The target, a nucleotidyltransferase domain-containing protein from a Thermoproteota archaeon: MEDIIKPLSSRKEVLFAFLFGSAARGEASSLSDVDIGVFLDPSLSEEDMLEVLMEIASQLKVGIKGDLVLLNKASPSLAFEVIRGRALVVRDERALKEFVHRTLKIYHDRRHYDLRWARRILSR

The starting binder, a nanobody numbered sequentially along its chain: QVQLVESGGGSVQAGGSLRLSCAASGSISSFNQVAWFRQAPGKGREGVAVIGLGTTYTDAVKGRFTISQDNAKNTLYLQMNSLKPEDTAMYYCAAISPYRIDLDGFLPSSYDYWGQGTQVTVSS

Co-folded model of the target and the binder:
């Protein structure tokens, strides 16, 4: 894990980063890929965010399998999966709290709608 | 919407050469990772070559195949030399969304855009 954490923590552009997916859950299976989400400084342009993402990927140890994902552009369902994982780096706790809050608000609203349609079907 | 179209497949005798092309409808330089995959009958898709963090080949093709990219022509190439019957497969061009990087480069599930494929048949 130090070989993953050091490239992330050394960059000021990385406000926080997560390990997620099966590796974060400690599952010993053929699906033990390492999925990493990074949240970059939102003042960066999209082009600069993608350049930083590529630089981080090049700094990671050869032979690591899995995805490196830009959390600034994550879908709500991906963001929810990520926050259920393990934080690797937290440089900006306020940014992390805002991300978590937005993700849980959207997920709660989606889950609420899913419950309502299920109740309609069951009440038939 | 990005579309990828392969061409250059065909039948060739063992020891022969083919050059595959993949034309992109959008700018291929806007993707951080582009790759060739192949699928033999009854088998899963497997990686062949990728351009991303650098240029990487699977062991089965290393030294025989060359991946290259011409951004001016918006085209990805696969030069295939010293072809063997084991190279017989449907060959696919693929690319990943710019917000995500596959650290291995050869996970088919990580690729978002796929061509329809071009058949390569190598007779003994």
């Amino acid at each position: 894990m130090e070989d993953i954490i050091k490239p992330l923590s050394s960059r000021k552009e990385v406000l926080f980063a997560f390990l997620f997916g099966s590796a974060a859950r400690g599952e010993a299976s053929s699906l033990s890929d390492v999925d990493i989400g990074v949240f970059l400084d939102p003042s960066l342009s999209e082009e600069d965010m993608l350049e930083v993402l590529m630089e981080i990927a090049s700094q990671l140890k050869v032979g690591i399998k899995g995805d490196l994902v830009l959390l600034n552009k994550a879908s709500p369902s991906l963001a929810f999966e990520v926050i259920r994982g393990r934080a690797l780096v937290v440089r900006d706790e306020r940014a992390l709290k805002e991300f978590v809050h937005r993700t849980l608000k959207i997920y709660h609203d989606r889950r609420h709608y899913d419950l309502r349609w299920a109740r309609r079907i069951l009440s038939r | 919407q990005v579309q990828l179209v392969e061409s250059g497949g065909g039948s060739v005798q063992a020891g022969g050469s083919l050059r595959l092309s993949c034309a992109a409808s959008g700018s291929i330089s806007s993707f951080n990772q582009v790759a060739w995959f192949r699928q033999a009958p009854g088998k899963g898709r497997e990686g062949v070559a990728v351009i991303g963090l650098g240029t990487t080949y699977t062991d089965a093709v290393k030294g025989r195949f060359t991946i290259s990219q011409d951004n001016a022509k918006n085209t990805l190439y696969l030069q295939m030399n010293s072809l063997k019957p084991e190279d017989t497969a449907m060959y696919y061009c693929a690319a990943i969304s710019p917000y995500r990087i596959d650290l291995d480069g050869f996970l088919p599930s990580s690729y978002d855009y796929w061509g329809q494929g071009t058949q390569v048949t190598v007779s003994s």

The target site combines a largely hydrophobic helix face (Leu50, Leu53, Met54, Ala57), a loop (Leu60 to Gly66) and a strand (Asp67 to Leu70). The binder's CDR3 runs alongside, with Tyr99, Ile101 and Leu103 making backbone hydrogen bonds to target Leu70, Leu68 and Gly66, respectively. All structures and binding outcomes here are computed predictions, not laboratory measurements.

The first mutant, Tyr99Val with Leu103Phe, scores far below the starting design, our initial baseline. Binder Tyr99 normally lies against target Glu46, Leu50, Leu70 and Lys73, while Leu103 nestles among target Ala57, Leu60, Ile64, Gly66 and Leu68. The mutant cannot be placed reliably, and either change could be responsible.

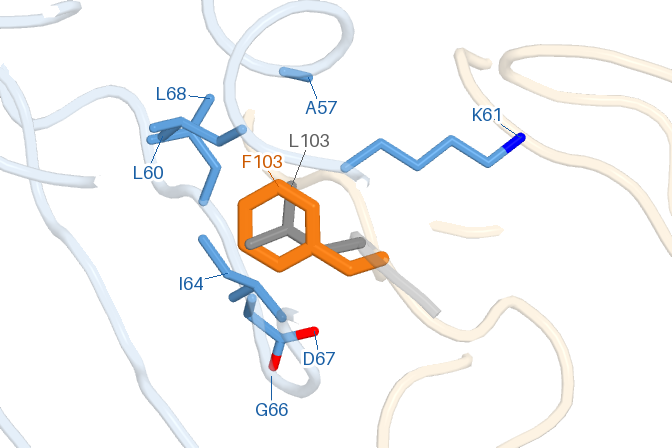
Leu103Phe near target Ala57, Leu60 and Ile64, with the old side chain gray, the new one orange and target residues blue. Throughout, dashed lines are the polar contacts of just the one model drawn; the text follows the consensus of the predictions, so the two can differ.

Asn32Ile with Ile101His is predicted to be very damaging. In the baseline, CDR1's Asn32 touches target Met54, and Ile101 rests on target Leu53, Met54 and Ala57. A polar histidine may suit that greasy patch poorly, though no dependable complex emerges to check this.

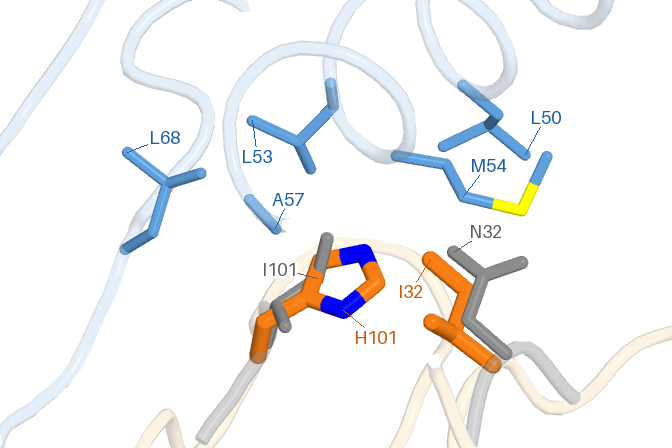
Ile101His and Asn32Ile beside target Leu53, Met54 and Ala57.

With Tyr99Val alone, predicted affinity decreases sharply, and the binding geometry becomes uncertain. Valine cannot reproduce tyrosine's hydrogen bond to target Glu46 or its broad packing, which may matter in this particular baseline.

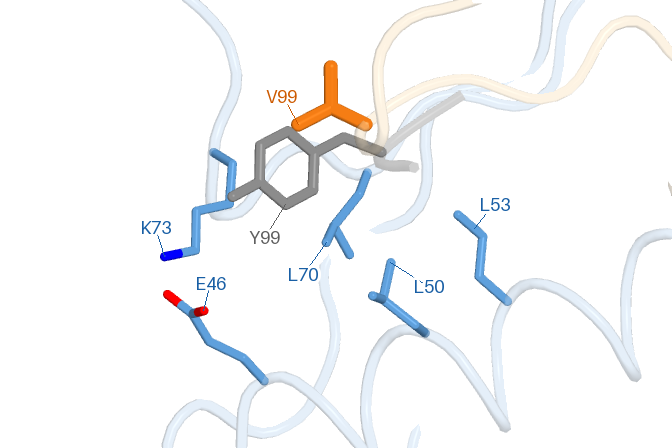
Tyr99Val near target Glu46, Leu50, Leu70 and Lys73.

The predicted effect of Leu53Asp with Leu103Pro is strongly negative. No trustworthy pose results, but chemistry makes both changes suspect. Aspartate puts a charge where the binder's Leu53, in CDR2, meets target Met54 and Ala57, and proline lacks the backbone NH that could bond to target Gly66.

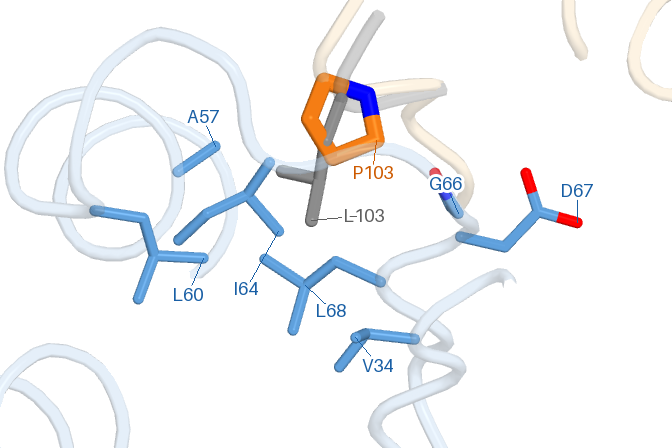
Leu103Pro, laid onto the baseline pose, near target Leu60, Ile64 and Gly66.

Ile101Lys with Leu107Arg scores below the baseline, and its placement is unresolved. Binder Leu107 only grazes target Asp33 and Gly66, so the likelier cost is a charged lysine facing the hydrophobic helix.

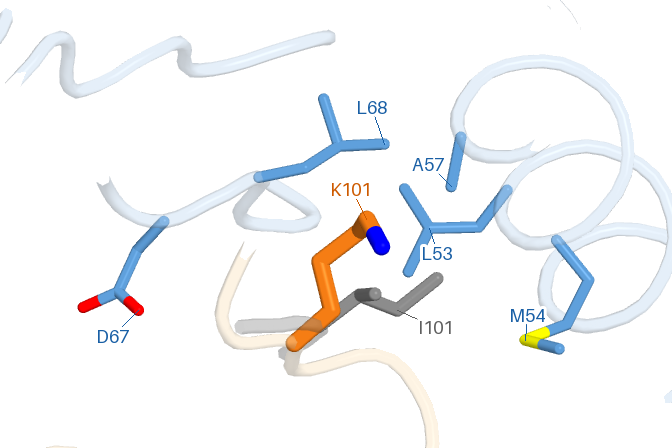
Ile101Lys, superimposed on the baseline pose, with target Leu53, Met54 and Ala57.

For Ile101Val with Asp102Arg, predicted affinity increases greatly, and this mutant becomes the baseline. Valine keeps isoleucine's helix contacts and backbone bond. Binder Asp102 sits close to the similarly charged target Asp67, whereas arginine forms salt bridges with target Asp33 and Asp67 and touches Gly66. Relieving that repulsion plausibly drives the gain, although the changes are not separated. It comes despite binder Leu103 losing contact with target Leu68, and binder Ser110 its hydrogen bond to target Asp67.

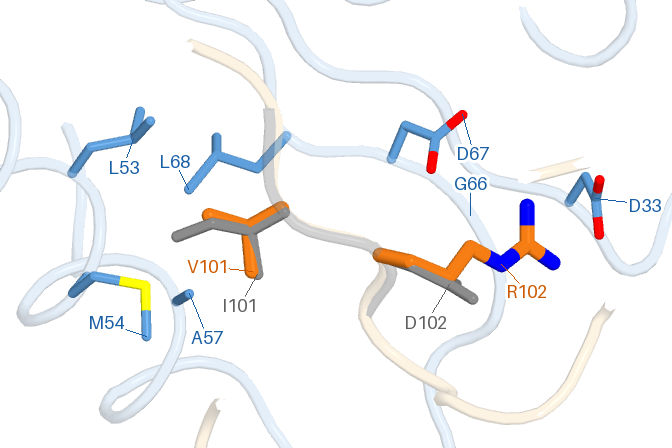
Ile101Val and Asp102Arg with target Asp33, Met54 and Asp67.

Arg102Asn is predicted to be advantageous and is carried forward. The salt bridges give way to hydrogen bonds with target Asp67 and the backbone of target Lys65 and Gly66. Binder Ser110 regains its bond to target Asp67, and binder Leu53 now reaches target Ser58. A compact, neutral amide apparently fits here better than an opposite charge.

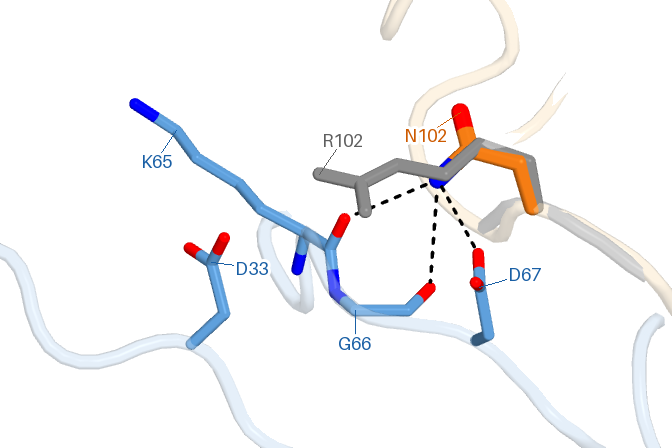
Arg102Asn among target Asp33, Lys65, Gly66 and Asp67.

Val101Ile with Asp104Glu scores about level with the baseline, which is kept. Isoleucine meets the same helix residues as valine, and either acid at binder position 104 leans on target Lys65. Binder Pro98 loses contact with target Leu50, at no evident net cost.

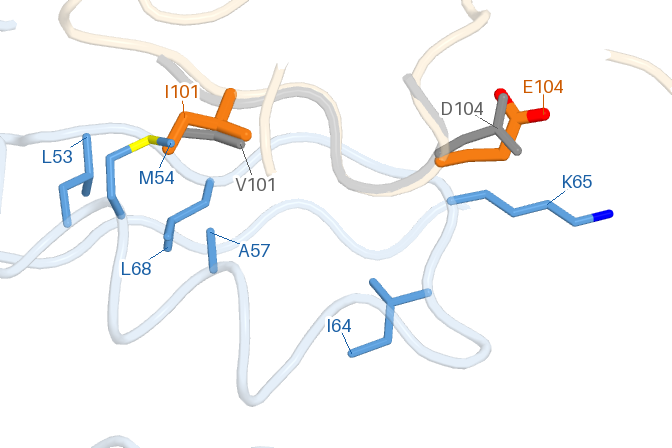
Val101Ile and Asp104Glu near target Met54, Ala57 and Lys65.

Gly52Pro, in CDR2, has a negative predicted effect. Proline presses on target Met54, which glycine hardly reaches, and binder Asp104 gains a backbone bond to target Ile64. However, binder Asn32 and Pro98 come away from target Met54 and Leu50, respectively, suggesting that the rigid ring disturbs nearby packing.

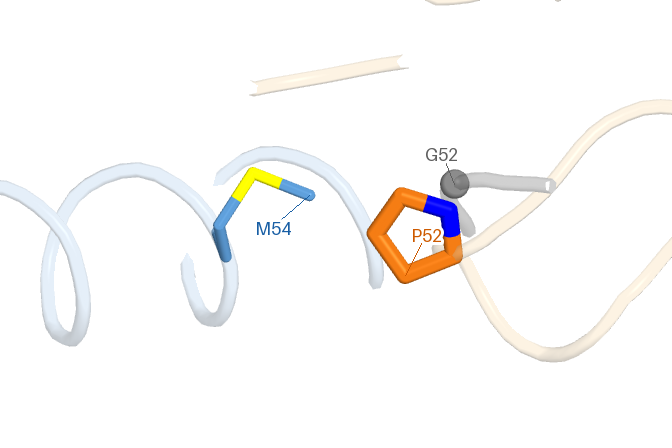
Gly52Pro beside target Met54.

Tyr99Ile is predicted to be tolerated, with essentially no gain, so the baseline stays. Isoleucine retains the backbone bond to target Leu70 and contact with target Lys73 while giving up tyrosine's other interactions. The contacts do not explain the contrast with Tyr99Val; perhaps the intervening changes at 101 and 102 make the ring dispensable.

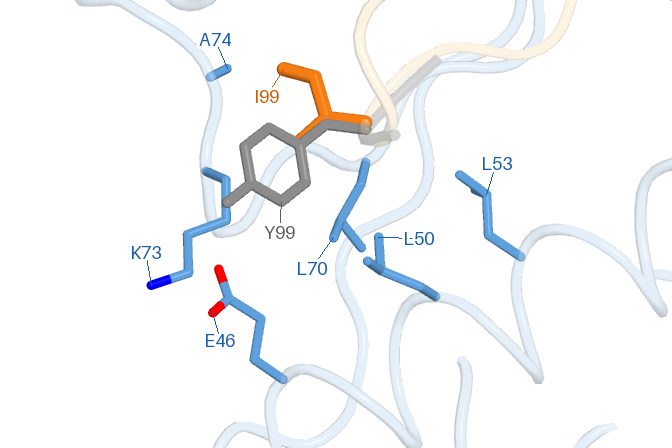
Tyr99Ile with target Glu46, Leu50, Leu70 and Lys73.

Tyr99Thr with Leu107Asp scores above the baseline and replaces it. Threonine preserves the backbone bond and sits against target Leu70 and Lys73, but no longer reaches Glu46 or Leu50. Binder Asp107 approaches the like-charged target Asp33, while binder Asn102 and Asp104 lose their contacts with target Lys65. These shifts offer no clear reason for the gain, and neither change can be credited alone.

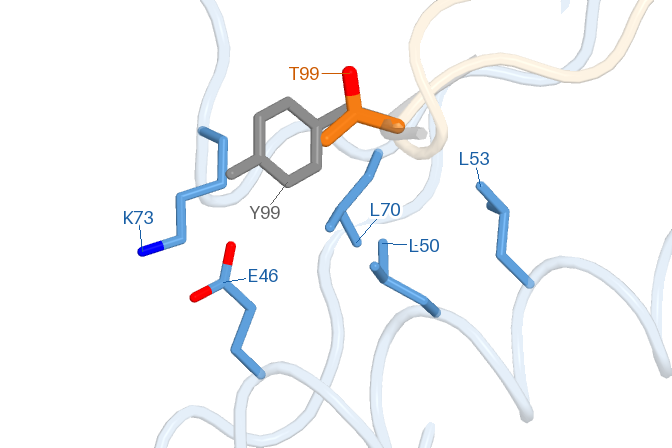
Tyr99Thr near target Glu46, Leu50, Leu70 and Lys73.

With Leu53Tyr and Val101Met, predicted affinity decreases steeply. The binder's tyrosine loses target Ser58 and its methionine loses target Ala57, while packing by binder Asn32, Pro98 and Thr99 also erodes. The larger side chains may keep the binder from settling against the helix.

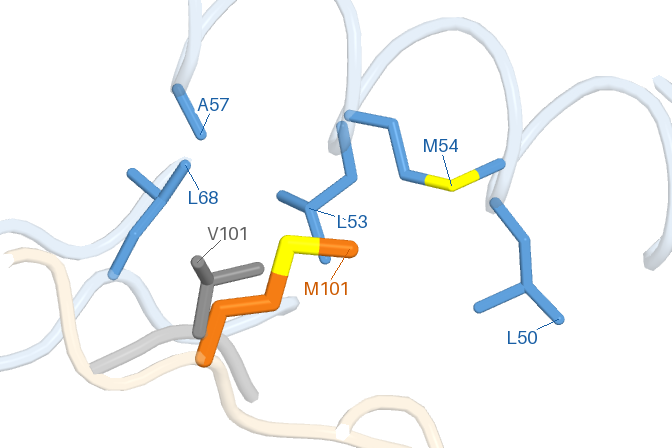
Val101Met beside target Leu53, Met54 and Ala57.

Thr99Phe with Leu103His is predicted to be severely damaging, and yields no reliable complex. Since earlier baselines accommodate an aromatic ring at 99, suspicion falls more on the polar histidine in leucine's hydrophobic niche by target Leu60 and Ile64.

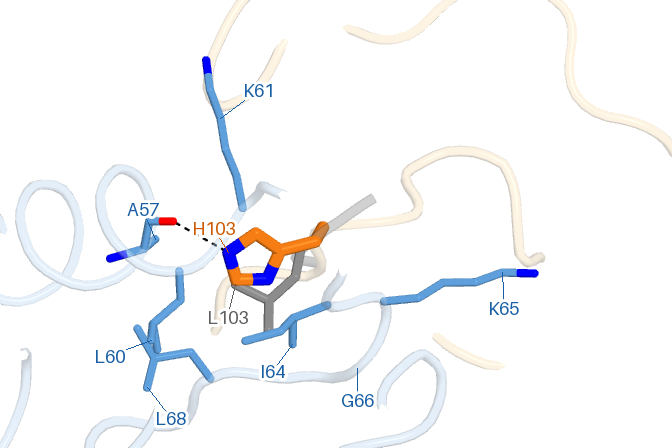
Leu103His among target Ala57, Leu60, Ile64 and Gly66.

Leu53Tyr with Ser110Arg scores far below the baseline. Here tyrosine keeps leucine's partners, and arginine replaces a hydrogen bond with salt bridges to target Asp33, Asp35 and Asp67. Binder Pro98 loses target Leu50, but that hardly explains so large a drop. Leu53Tyr appears in both this mutant and an earlier poor one, which implicates it without proving the case.

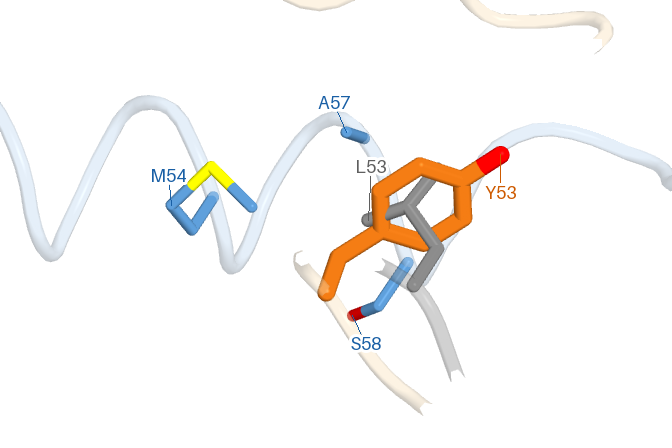
Leu53Tyr with target Met54, Ala57 and Ser58.

For Val101Ile with Asn102Arg, the predicted effect is strongly negative. Isoleucine keeps valine's contacts, while arginine trades asparagine's hydrogen bonds for salt bridges to target Asp33 and Asp67, and binder Leu53 slips off target Ser58. This agrees with the earlier preference for asparagine, though isoleucine may contribute.

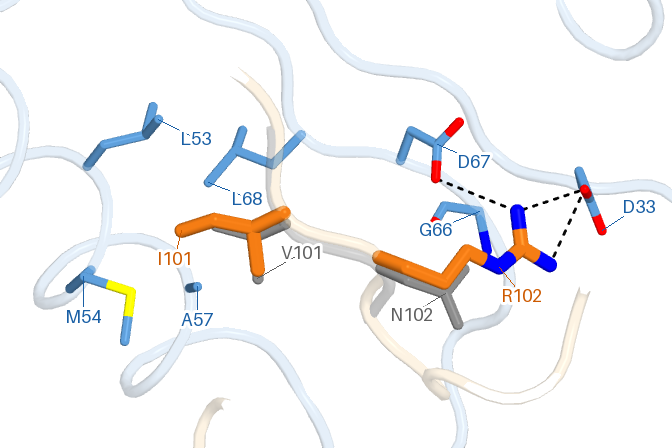
Val101Ile and Asn102Arg near target Asp33, Met54, Gly66 and Asp67.

Arg100Met decreases predicted affinity. Methionine still lies against target Asp67 and Val69 but cannot form arginine's salt bridge with Asp67, so the positive charge appears useful at this position.

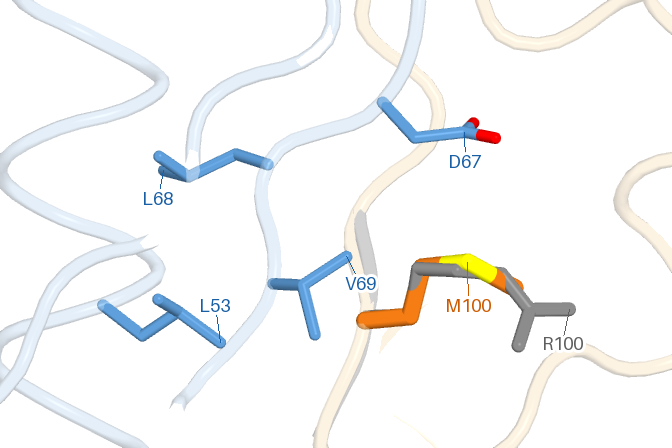
Arg100Met beside target Asp67 and Val69.

The best design overall carries Tyr99Thr, Ile101Val, Asp102Asn and Leu107Asp, and scores far above the start: QVQLVESGGGSVQAGGSLRLSCAASGSISSFNQVAWFRQAPGKGREGVAVIGLGTTYTDAVKGRFTISQDNAKNTLYLQMNSLKPEDTAMYYCAAISPTRVNLDGFDPSSYDYWGQGTQVTVSS

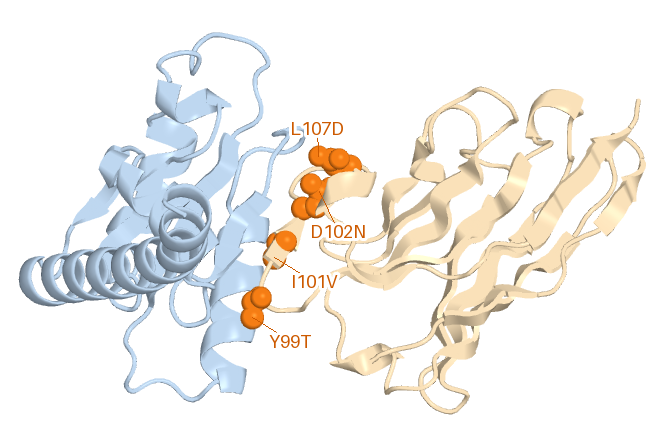
The whole final complex, with the target pale blue, the binder pale orange and side chains that differ from the start as orange spheres.

The predictions favor a binder whose CDR3 backbone pairs with target Leu70, Leu68 and Gly66 through positions 99, 101 and 103. On the hydrophobic side, they favor valine or isoleucine at 101 and leucine at 103, supported by the binder's Leu53 against the helix. Position 99 accepts threonine or isoleucine as well as tyrosine once Val101 and Asn102 are present. Around target Asp67, the preferred binder residues are arginine at 100 and a neutral, hydrogen-bonding asparagine at 102, with serine retained at 110.

The predictions argue against proline at 52 and, on evidence from paired changes, against an acid at 102, polar or charged residues at 101, rings at 103, and bulk or charge at 53. Extra salt bridges alone are a poor guide to predicted affinity here, where close fit and backbone pairing appear to matter more.